# Editing a minibinder against YajC

The site on YajC, a Sec translocon accessory complex subunit, here from Gemmatimonadota, posed a mixed chemical problem. A greasy helix ran into a polar, positively charged stretch, and beyond it lay strands offering arginines and backbone groups. A 74-residue, two-helix minibinder had to cover nonpolar surface while finding partners for charges. All structures and binding outcomes here were computed, and however plausible, none was measured.

Target sequence, possibly a single domain: MLFGGLFAIFYFLLIRPQKKQQKAHDQMVKSLTKGDEIVTVGGVVGNVIHLTEDRITIKTAGDTRIEIDRAKIGRRLSGGD

Starting binder: SPKEEIVLKITIITIIYVDEYDDAVIARAQRIAKEEGGEEGEEKAEEAYQEQNRTNTEIAIILIKLHFYVLANQ

Predicted structure:
């Protein structure tokens, strides 16, 4: 009985909350489309112009294009134009 | 045993409360991201997640200590 309690503590207090946070992020990254404005983990802001399975290309304010790993997408700021 | 049963009931109640808290933190972080935007908004959202993780860890430690206390007194 108490060993089941120890498992429940680890799962529901430590593991599950982190999985919820990651799942929310993954769903946002999967929903990205051309024109969406995003900010990277490093703080670079740009609009999505091209997407592949592993990479997202964004266009910055100076019309500079950079490729970002999908894993380095921080947040979506707005839907595209 | 009656002590074992009490500890398990406390654990279940705490898990239910924390699960609601976890959802509230995610909703708050998403609202902060919408209102603040940019790197500053991301930083504040990350701080909210880190506070959530710290709080959950502290609660887990208390519950784990309680479980072992009951086991040691069997």
């Amino acid at each position: 009985m108490l060993f089941g309690g120890l498992f429940a503590i680890f799962y529901f207090l430590l593991i599950r909350p982190q999985k919820k946070q990651q799942k929310a992020h993954d769903q946002m990254v999967k929903s990205l489309t051309k024109g969406d404005e995003i900010v990277t983990v490093g703080g670079v802001v740009g609009n999505v112009i091209h997407l592949t399975e592993d990479r997202i290309t964004i266009k910055t304010a100076g019309d500079t294009r950079i490729e970002i790993d999908r894993a380095k997408i921080g947040r979506r700021l707005s839907g595209g134009d | 045993s009656p002590k074992e049963e009490i500890v398990l009931k406390i654990t279940i109640i705490t898990i239910i409360y924390v699960d609601e808290y976890d959802d509230a933190v995610i909703a708050r972080a998403q609202r902060i991201a919408k209102e603040e935007g940019g790197e500053e908004g991301e930083e504040k959202a990350e701080e909210a997640y880190q506070e959530q993780n710290r709080t959950n860890t502290e609660i887990a430690i208390i519950l784990i200590k309680l479980h072992f206390y009951v086991l040691a007194n069997q």

Each trial edited the binder and was compared with the baseline, the best design up to that point.

## Trial 1: Y49E

With Y49E in place, the binder was predicted to bind more tightly. In its second helix, tyrosine had rested against target Q21; glutamate kept that contact and added a salt bridge to target R75. Binder Q30 also gained a hydrogen bond to the target's R76 backbone, and binder K34 reached target L77, so the bridge itself need not have been the cause. Y49E entered the baseline.

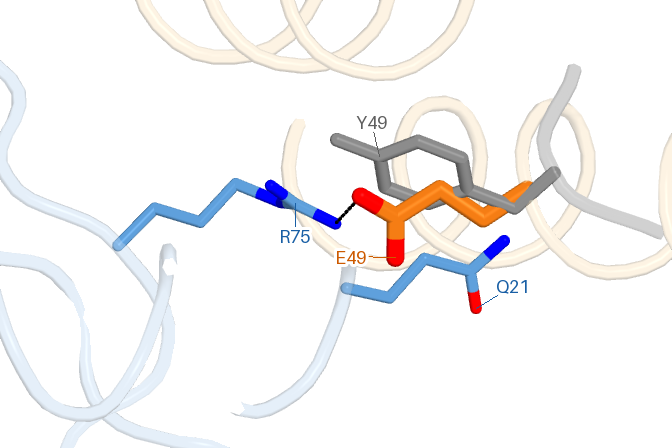
Y49E beside target Q21 and R75, with the old side chain gray, the new one orange and target residues blue. The close-ups each come from a single predicted structure, whose polar contacts are dashed; the text counts only contacts that most of the models share.

## Trial 2: A29P, K34R, E49L

Relative to the baseline, A29P, K34R and E49L made the predicted interaction far weaker. No reliable bound arrangement emerged. Binder A29 had grazed target R75, K34 had met L77, and E49 had contacted Q21 and R75. Proline, which cannot donate a backbone hydrogen bond, may have disrupted the first helix, but it was not tested alone. The baseline stayed.

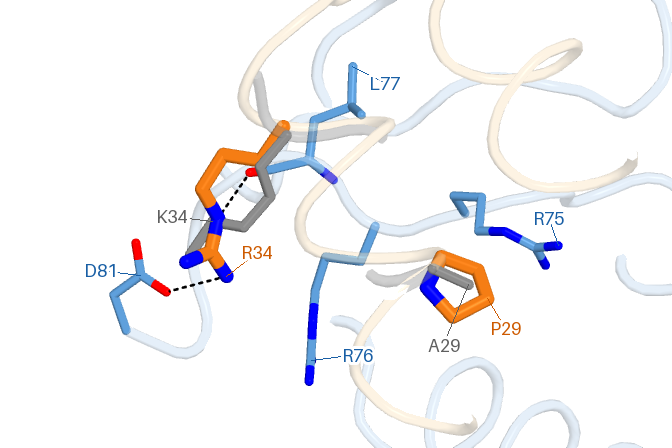
K34R and A29P near target R75, R76 and L77.

## Trial 3: K34E

K34E on the binder left predicted binding essentially flat. Glutamate lay against target L77 as lysine had, suggesting that this first-helix contact used the side chain's carbons more than its charge. The edit was not kept.

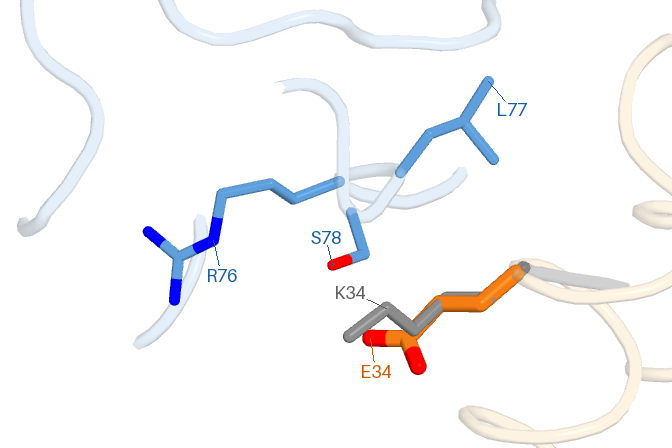
K34E beside target R76, L77 and S78.

## Trial 4: E39D, E46L, E49V

The change was E39D, E46L and E49V, and the modelled hold became looser. These second-helix edits shortened or removed acids facing the target's strands. Binder D39 lost glutamate's contact with target G43, L46 lost a faint touch on R75, and V49 kept Q21 without the R75 bridge. Binder Q30 and K34 also let go. No single edit could be blamed, and none was kept.

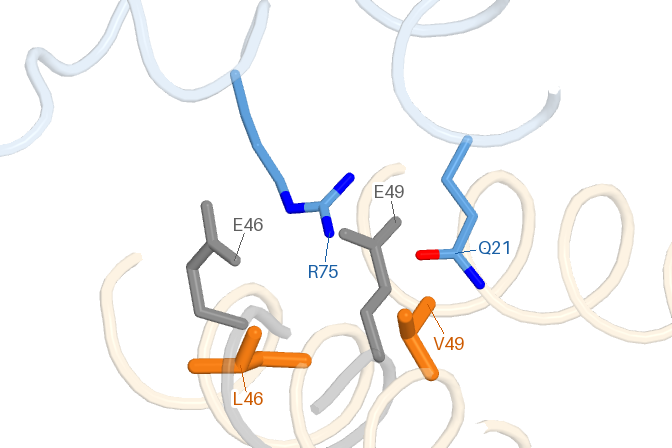
E49V and E46L with target Q21 and R75.

## Trial 5: A33S, E46F, L71D

The A33S, E46F, L71D variant underperformed the baseline in predicted binding. Binder positions 33 and 46 met target R75 much as before. Near the second helix's end, however, aspartate only brushed target L2, where leucine had packed, and binder E4 and L8 lost L2 too. A charge beside this greasy residue was a plausible but unproven culprit. The baseline stayed.

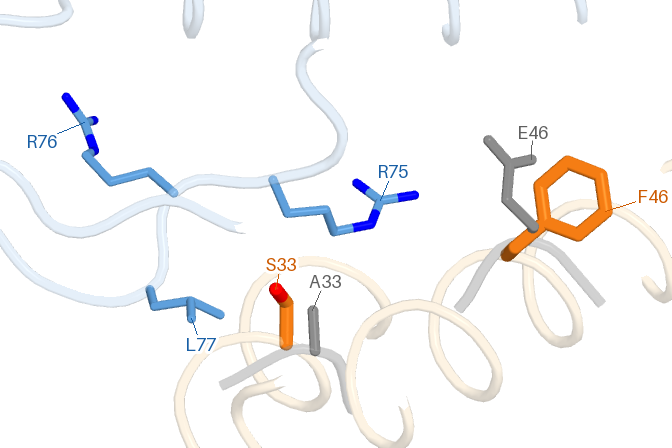
A33S and E46F near target R75, R76 and L77.

## Trial 6: D22T, D23N, E49Y

Once D22T, D23N and E49Y were introduced, the binder was predicted to bind more loosely. In the first helix, T22 kept target P17 and added K20, while N23 replaced a salt bridge to K20 with a hydrogen bond. Binder Y49 retained target Q21 but not the R75 bridge. Since this undid the Y49E gain, the other edits' effects remained unclear. All were discarded.

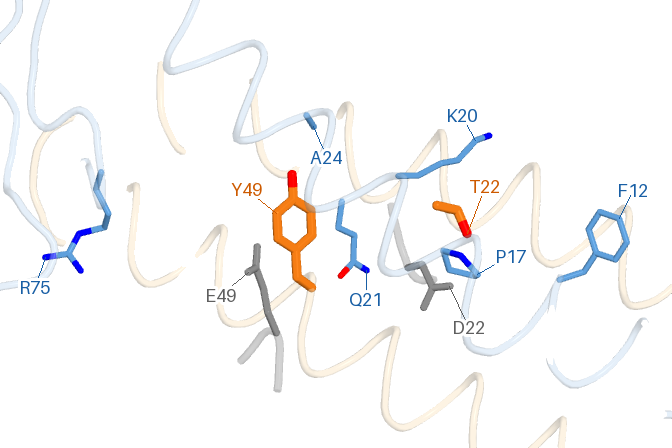
D22T and E49Y with target P17, K20, Q21 and R75.

## Trial 7: G38H, E49T

Compared with the baseline, G38H and E49T greatly weakened the predicted interaction. Glycine in the binder's connecting loop had skimmed target V39, V45 and L77; histidine settled against L77. Binder T49 kept only target Q21, and binder Q30, K34 and E39 lost strand-side contacts. The loop may have needed glycine's small size or flexibility, although the edits were not separated. Neither was kept.

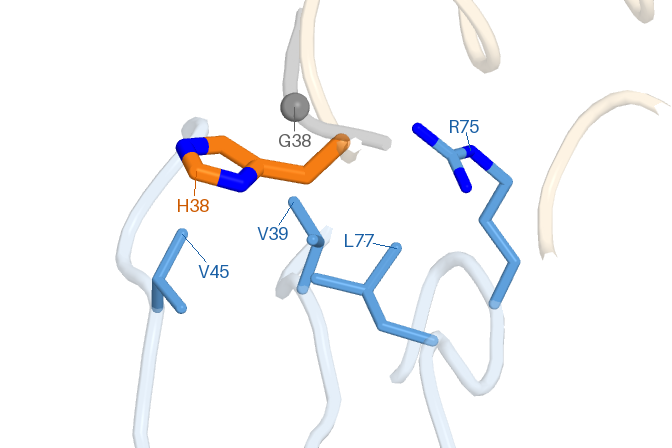
G38H near target V39, V45, R75 and L77, with the old binder laid onto the new pose.

## Trial 8: E4K, Q52Y

E4K and Q52Y on the binder raised predicted binding. Near the binder's N-terminus, lysine gave up glutamate's packing on target M1 and L2 and its hydrogen bond to the L2 backbone. In the second helix, tyrosine grazed target P17 and Q21, where glutamine had made no lasting contact. These changes hardly explained the gain, though packing appeared elsewhere: binder D22 on target K20, I26 on A24 and I59 on L13. Both edits joined the baseline.

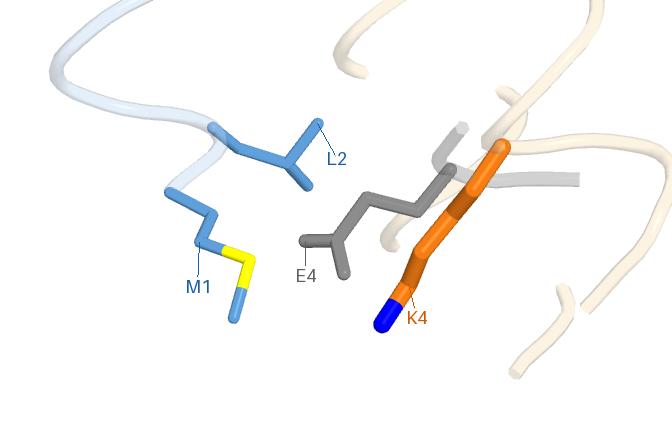
E4K beside target M1 and L2.

## Trial 9: I26F, L71Y

The edits were I26F and L71Y, and the computed hold was much looser. Binder I26, in the first helix, had nestled against target K20, Q21 and A24; phenylalanine only brushed Q21. Binder Y71 kept target L2 and added M1. The ring at 26 perhaps fitted poorly, but was not tested alone. The baseline stayed.

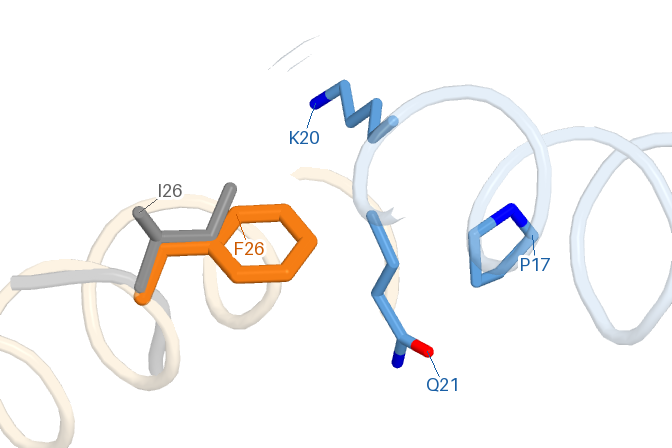
I26F near target P17, K20 and Q21, with the old binder laid onto the new pose.

## Trial 10: E42R

The E42R variant's predicted binding fell far below the baseline's. Early in the binder's second helix, glutamate had packed against target V39 and G74 and formed a salt bridge with R75. With arginine, no dependable complex was found. In this background, replacing attraction to R75 with a like charge probably hurt. The edit was dropped.

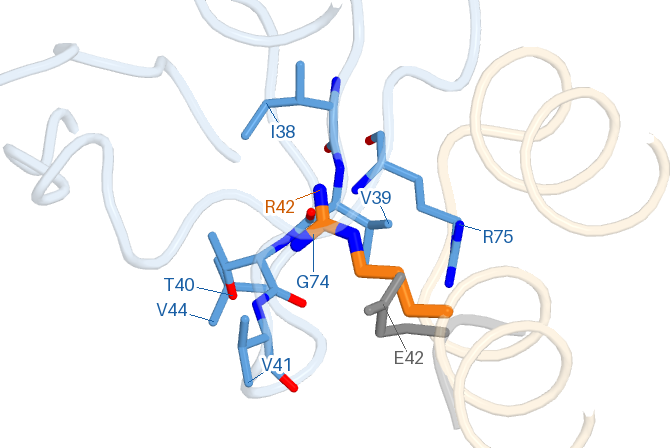
E42R near target V39, G74 and R75, with the variant laid onto the earlier design's pose.

## Trial 11: E49L

Once it carried E49L, the binder was predicted to bind more tightly. Leucine kept the contact with target Q21 and surrendered the R75 salt bridge, which was evidently dispensable here. Leucine favors helices and may have suited the carbons of Q21, but no new contact accounted for the gain. E49L entered the baseline.

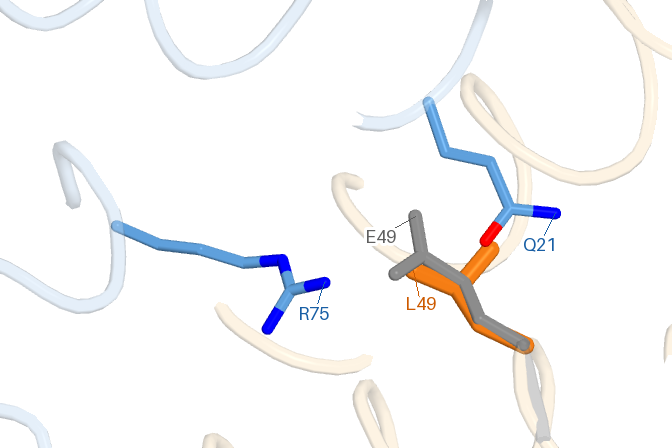
E49L with target Q21 and R75.

## Trial 12: Q30L

Against the baseline, Q30L made the predicted interaction far weaker. The first-helix glutamine had hydrogen-bonded to the target's R76 backbone, which leucine's side chain cannot do. The variant had no credible docked structure, suggesting that this bond helped position the binder on the strands. Q30 was retained.

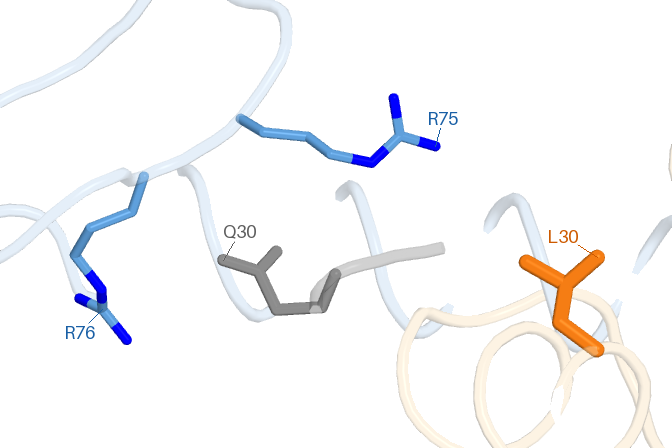
Q30L near target R75 and R76, with the variant laid onto the earlier design's pose.

## Trial 13: K4R, L8Y

K4R and L8Y on the binder sent predicted binding sharply down. Both first-helix positions had only grazed target M1; tyrosine still did, while arginine made no stable contact. Far away, binder Q30, K34 and E42 lost interactions with target R76, L77 and R75, respectively. The local contacts did not explain this, and the baseline stayed.

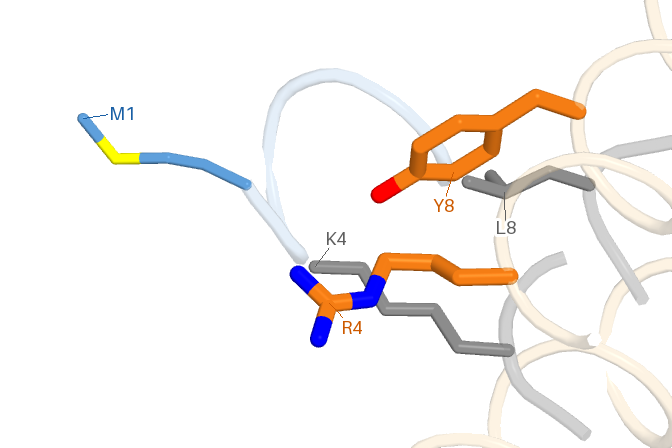
L8Y and K4R beside target M1.

## Trial 14: E42R

The change was E42R, now alongside binder L49, and the modelled hold was much looser. Arginine lay against target R75 but lost glutamate's salt bridge and its contacts with V39 and G74. Binder Q30 also lost the target's R76 backbone. The like charges again appeared poorly accommodated in these surroundings, and the edit was dropped.

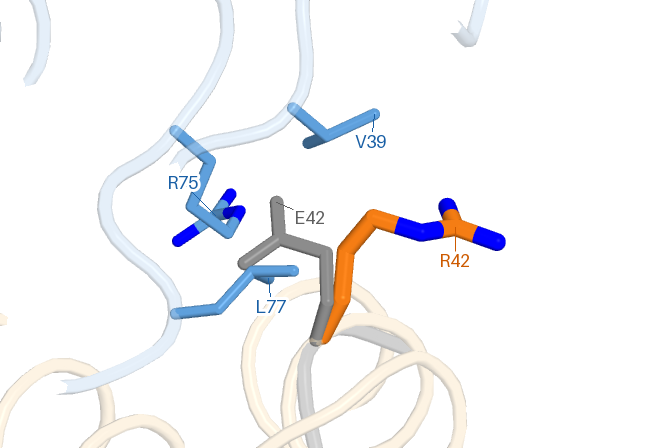
E42R near target V39, R75 and L77, with the old binder laid onto the new pose.

## Trial 15: D22L, Q30N, K34M

In predicted binding, the D22L, Q30N, K34M variant trailed the baseline badly. Binder L22 kept target P17 and K20 and added Q21, but lost aspartate's salt bridge to K20. The shorter N30 hydrogen-bonded to target R75 instead of the R76 backbone, while M34 still met L77. Either polar loss could have mattered. The baseline stayed.

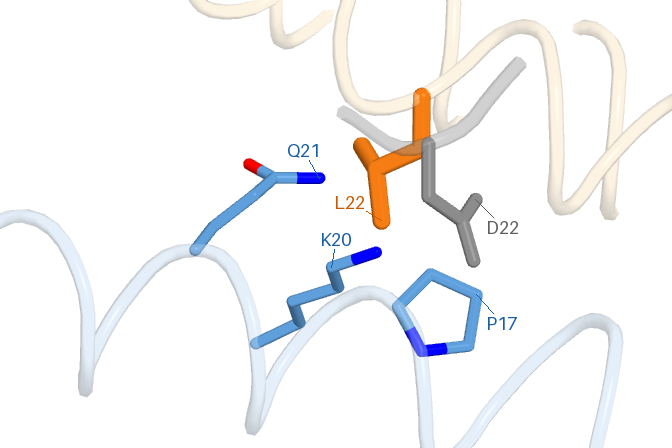
D22L with target P17, K20 and Q21.

## Trial 16: H67W

With H67W in place, the binder was predicted to bind about as before. Late in the second helix, histidine had covered target L2 and L6; tryptophan also reached G5 and I9. Binder I64 meanwhile lost target F10, perhaps offsetting the larger ring's coverage. H67 was retained.

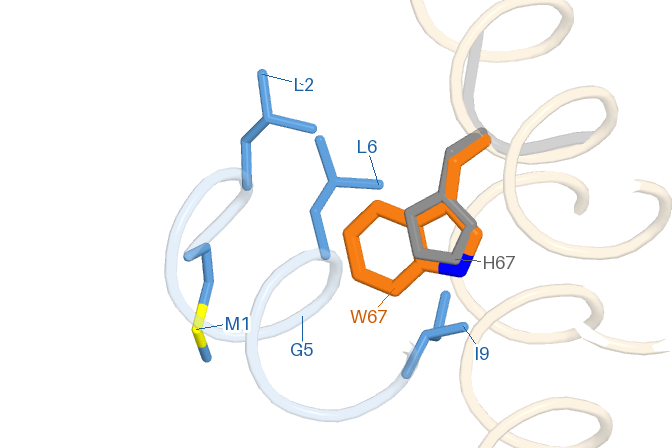
H67W against target L2, G5, L6 and I9.

## Trial 17: I59P, L71M

Relative to the baseline, I59P and L71M weakened the predicted interaction severely. Binder I59 had packed against target L13, and L71 against L2; the variant yielded no trustworthy complex. Proline inside the second helix seemed a likelier cause than the conservative methionine. Neither was kept.

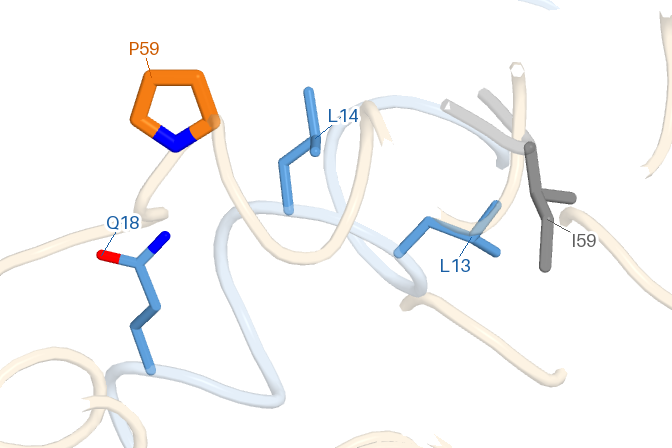
I59P near target L13, L14 and Q18, with the variant laid onto the earlier design's pose.

## Trial 18: D22E, L63P

D22E and L63P on the binder lowered predicted binding steeply. Binder D22 had contacted target P17 and paired with K20, while L63 had covered I9. No convincing bound structure remained. Glutamate preserved the charge, so suspicion fell mainly on proline distorting the second helix. The baseline stayed.

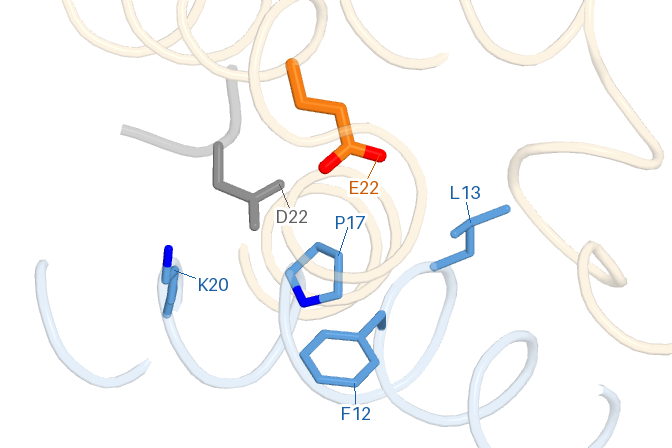
D22E near target P17 and K20, with the variant laid onto the earlier design's pose.

## Trial 19: K34E, E42R, L66Y

The edits were K34E, E42R and L66Y, and the computed hold became tighter. Binder R42 gave up the R75 salt bridge but packed against target V39 and R75 and hydrogen-bonded to the V41 backbone. Binder E34 only skimmed target L77, and position 66 had no persistent target contact before or after. Binder Q30 gained a hydrogen bond to target R75.

E42R alone had been strongly unfavorable, so one or both companion edits changed its context. Perhaps E34 offset the added positive charge, but its role was not separated from that of Y66. All were carried forward.

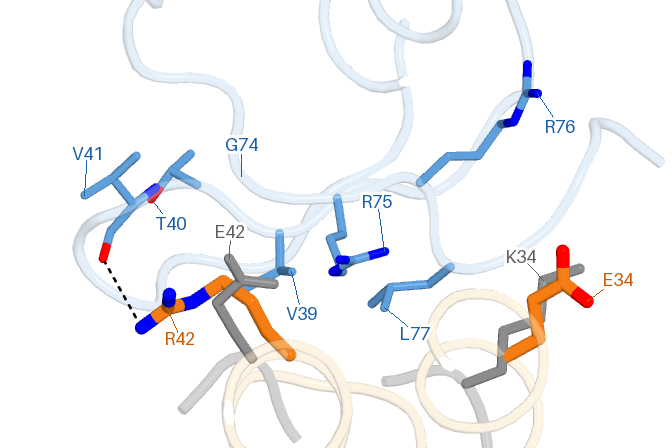
E42R and K34E with target V39, V41, R75 and L77.

## The resulting design

The best design overall carried E4K, K34E, E42R, Y49L, Q52Y and L66Y. It was predicted to bind far better than the starting binder, with a confidently modelled interface.

Final binder: SPKKEIVLKITIITIIYVDEYDDAVIARAQRIAEEEGGEEGREKAEEALQEYNRTNTEIAIILIKYHFYVLANQ

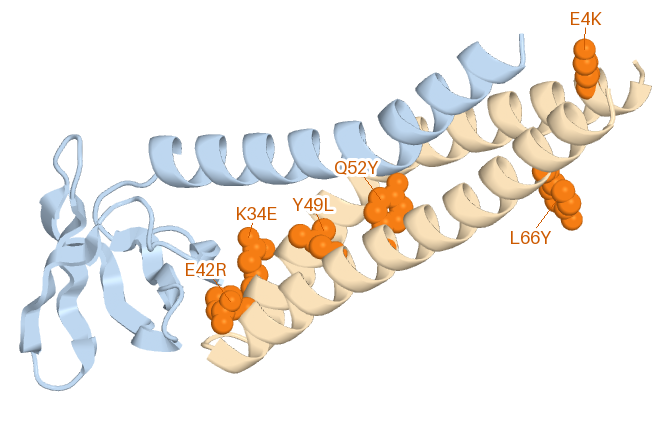
The whole final complex, with the target pale blue, the binder pale orange and side chains that differ from the start as orange spheres.

## What this target wants from a binder

Along the target's greasy helix, from L2 to L14, the predictions favored a largely nonpolar face, supplied by binder L8, T11, I15, V18, I59, A60, L63, I64, H67, V70 and L71. Most of these were never varied alone, and a larger ring at 67 added nothing.

Further along, the models paired binder acids D19, D22 and D23 with target K20, and D19 also with R16. Binder I26 and L49 packed around target Q21, which accepted or donated a hydrogen bond with binder N53. At position 49, leucine was preferred to glutamate, and glutamate to tyrosine, in the backgrounds tested.

At the strands, the predictions favored glutamine at binder position 30, reaching the target's R76 backbone, and an acid near target R75, finally binder E46. Position 42 favored glutamate over arginine unless K34E and L66Y accompanied the swap.

The predictions argued against leucine at binder position 30 and an unaccompanied E42R. More tentatively, since these came with other edits, they disfavored prolines within the helices, bulky rings at 26 or 38, aspartate at 71, and removing the acids that faced target K20.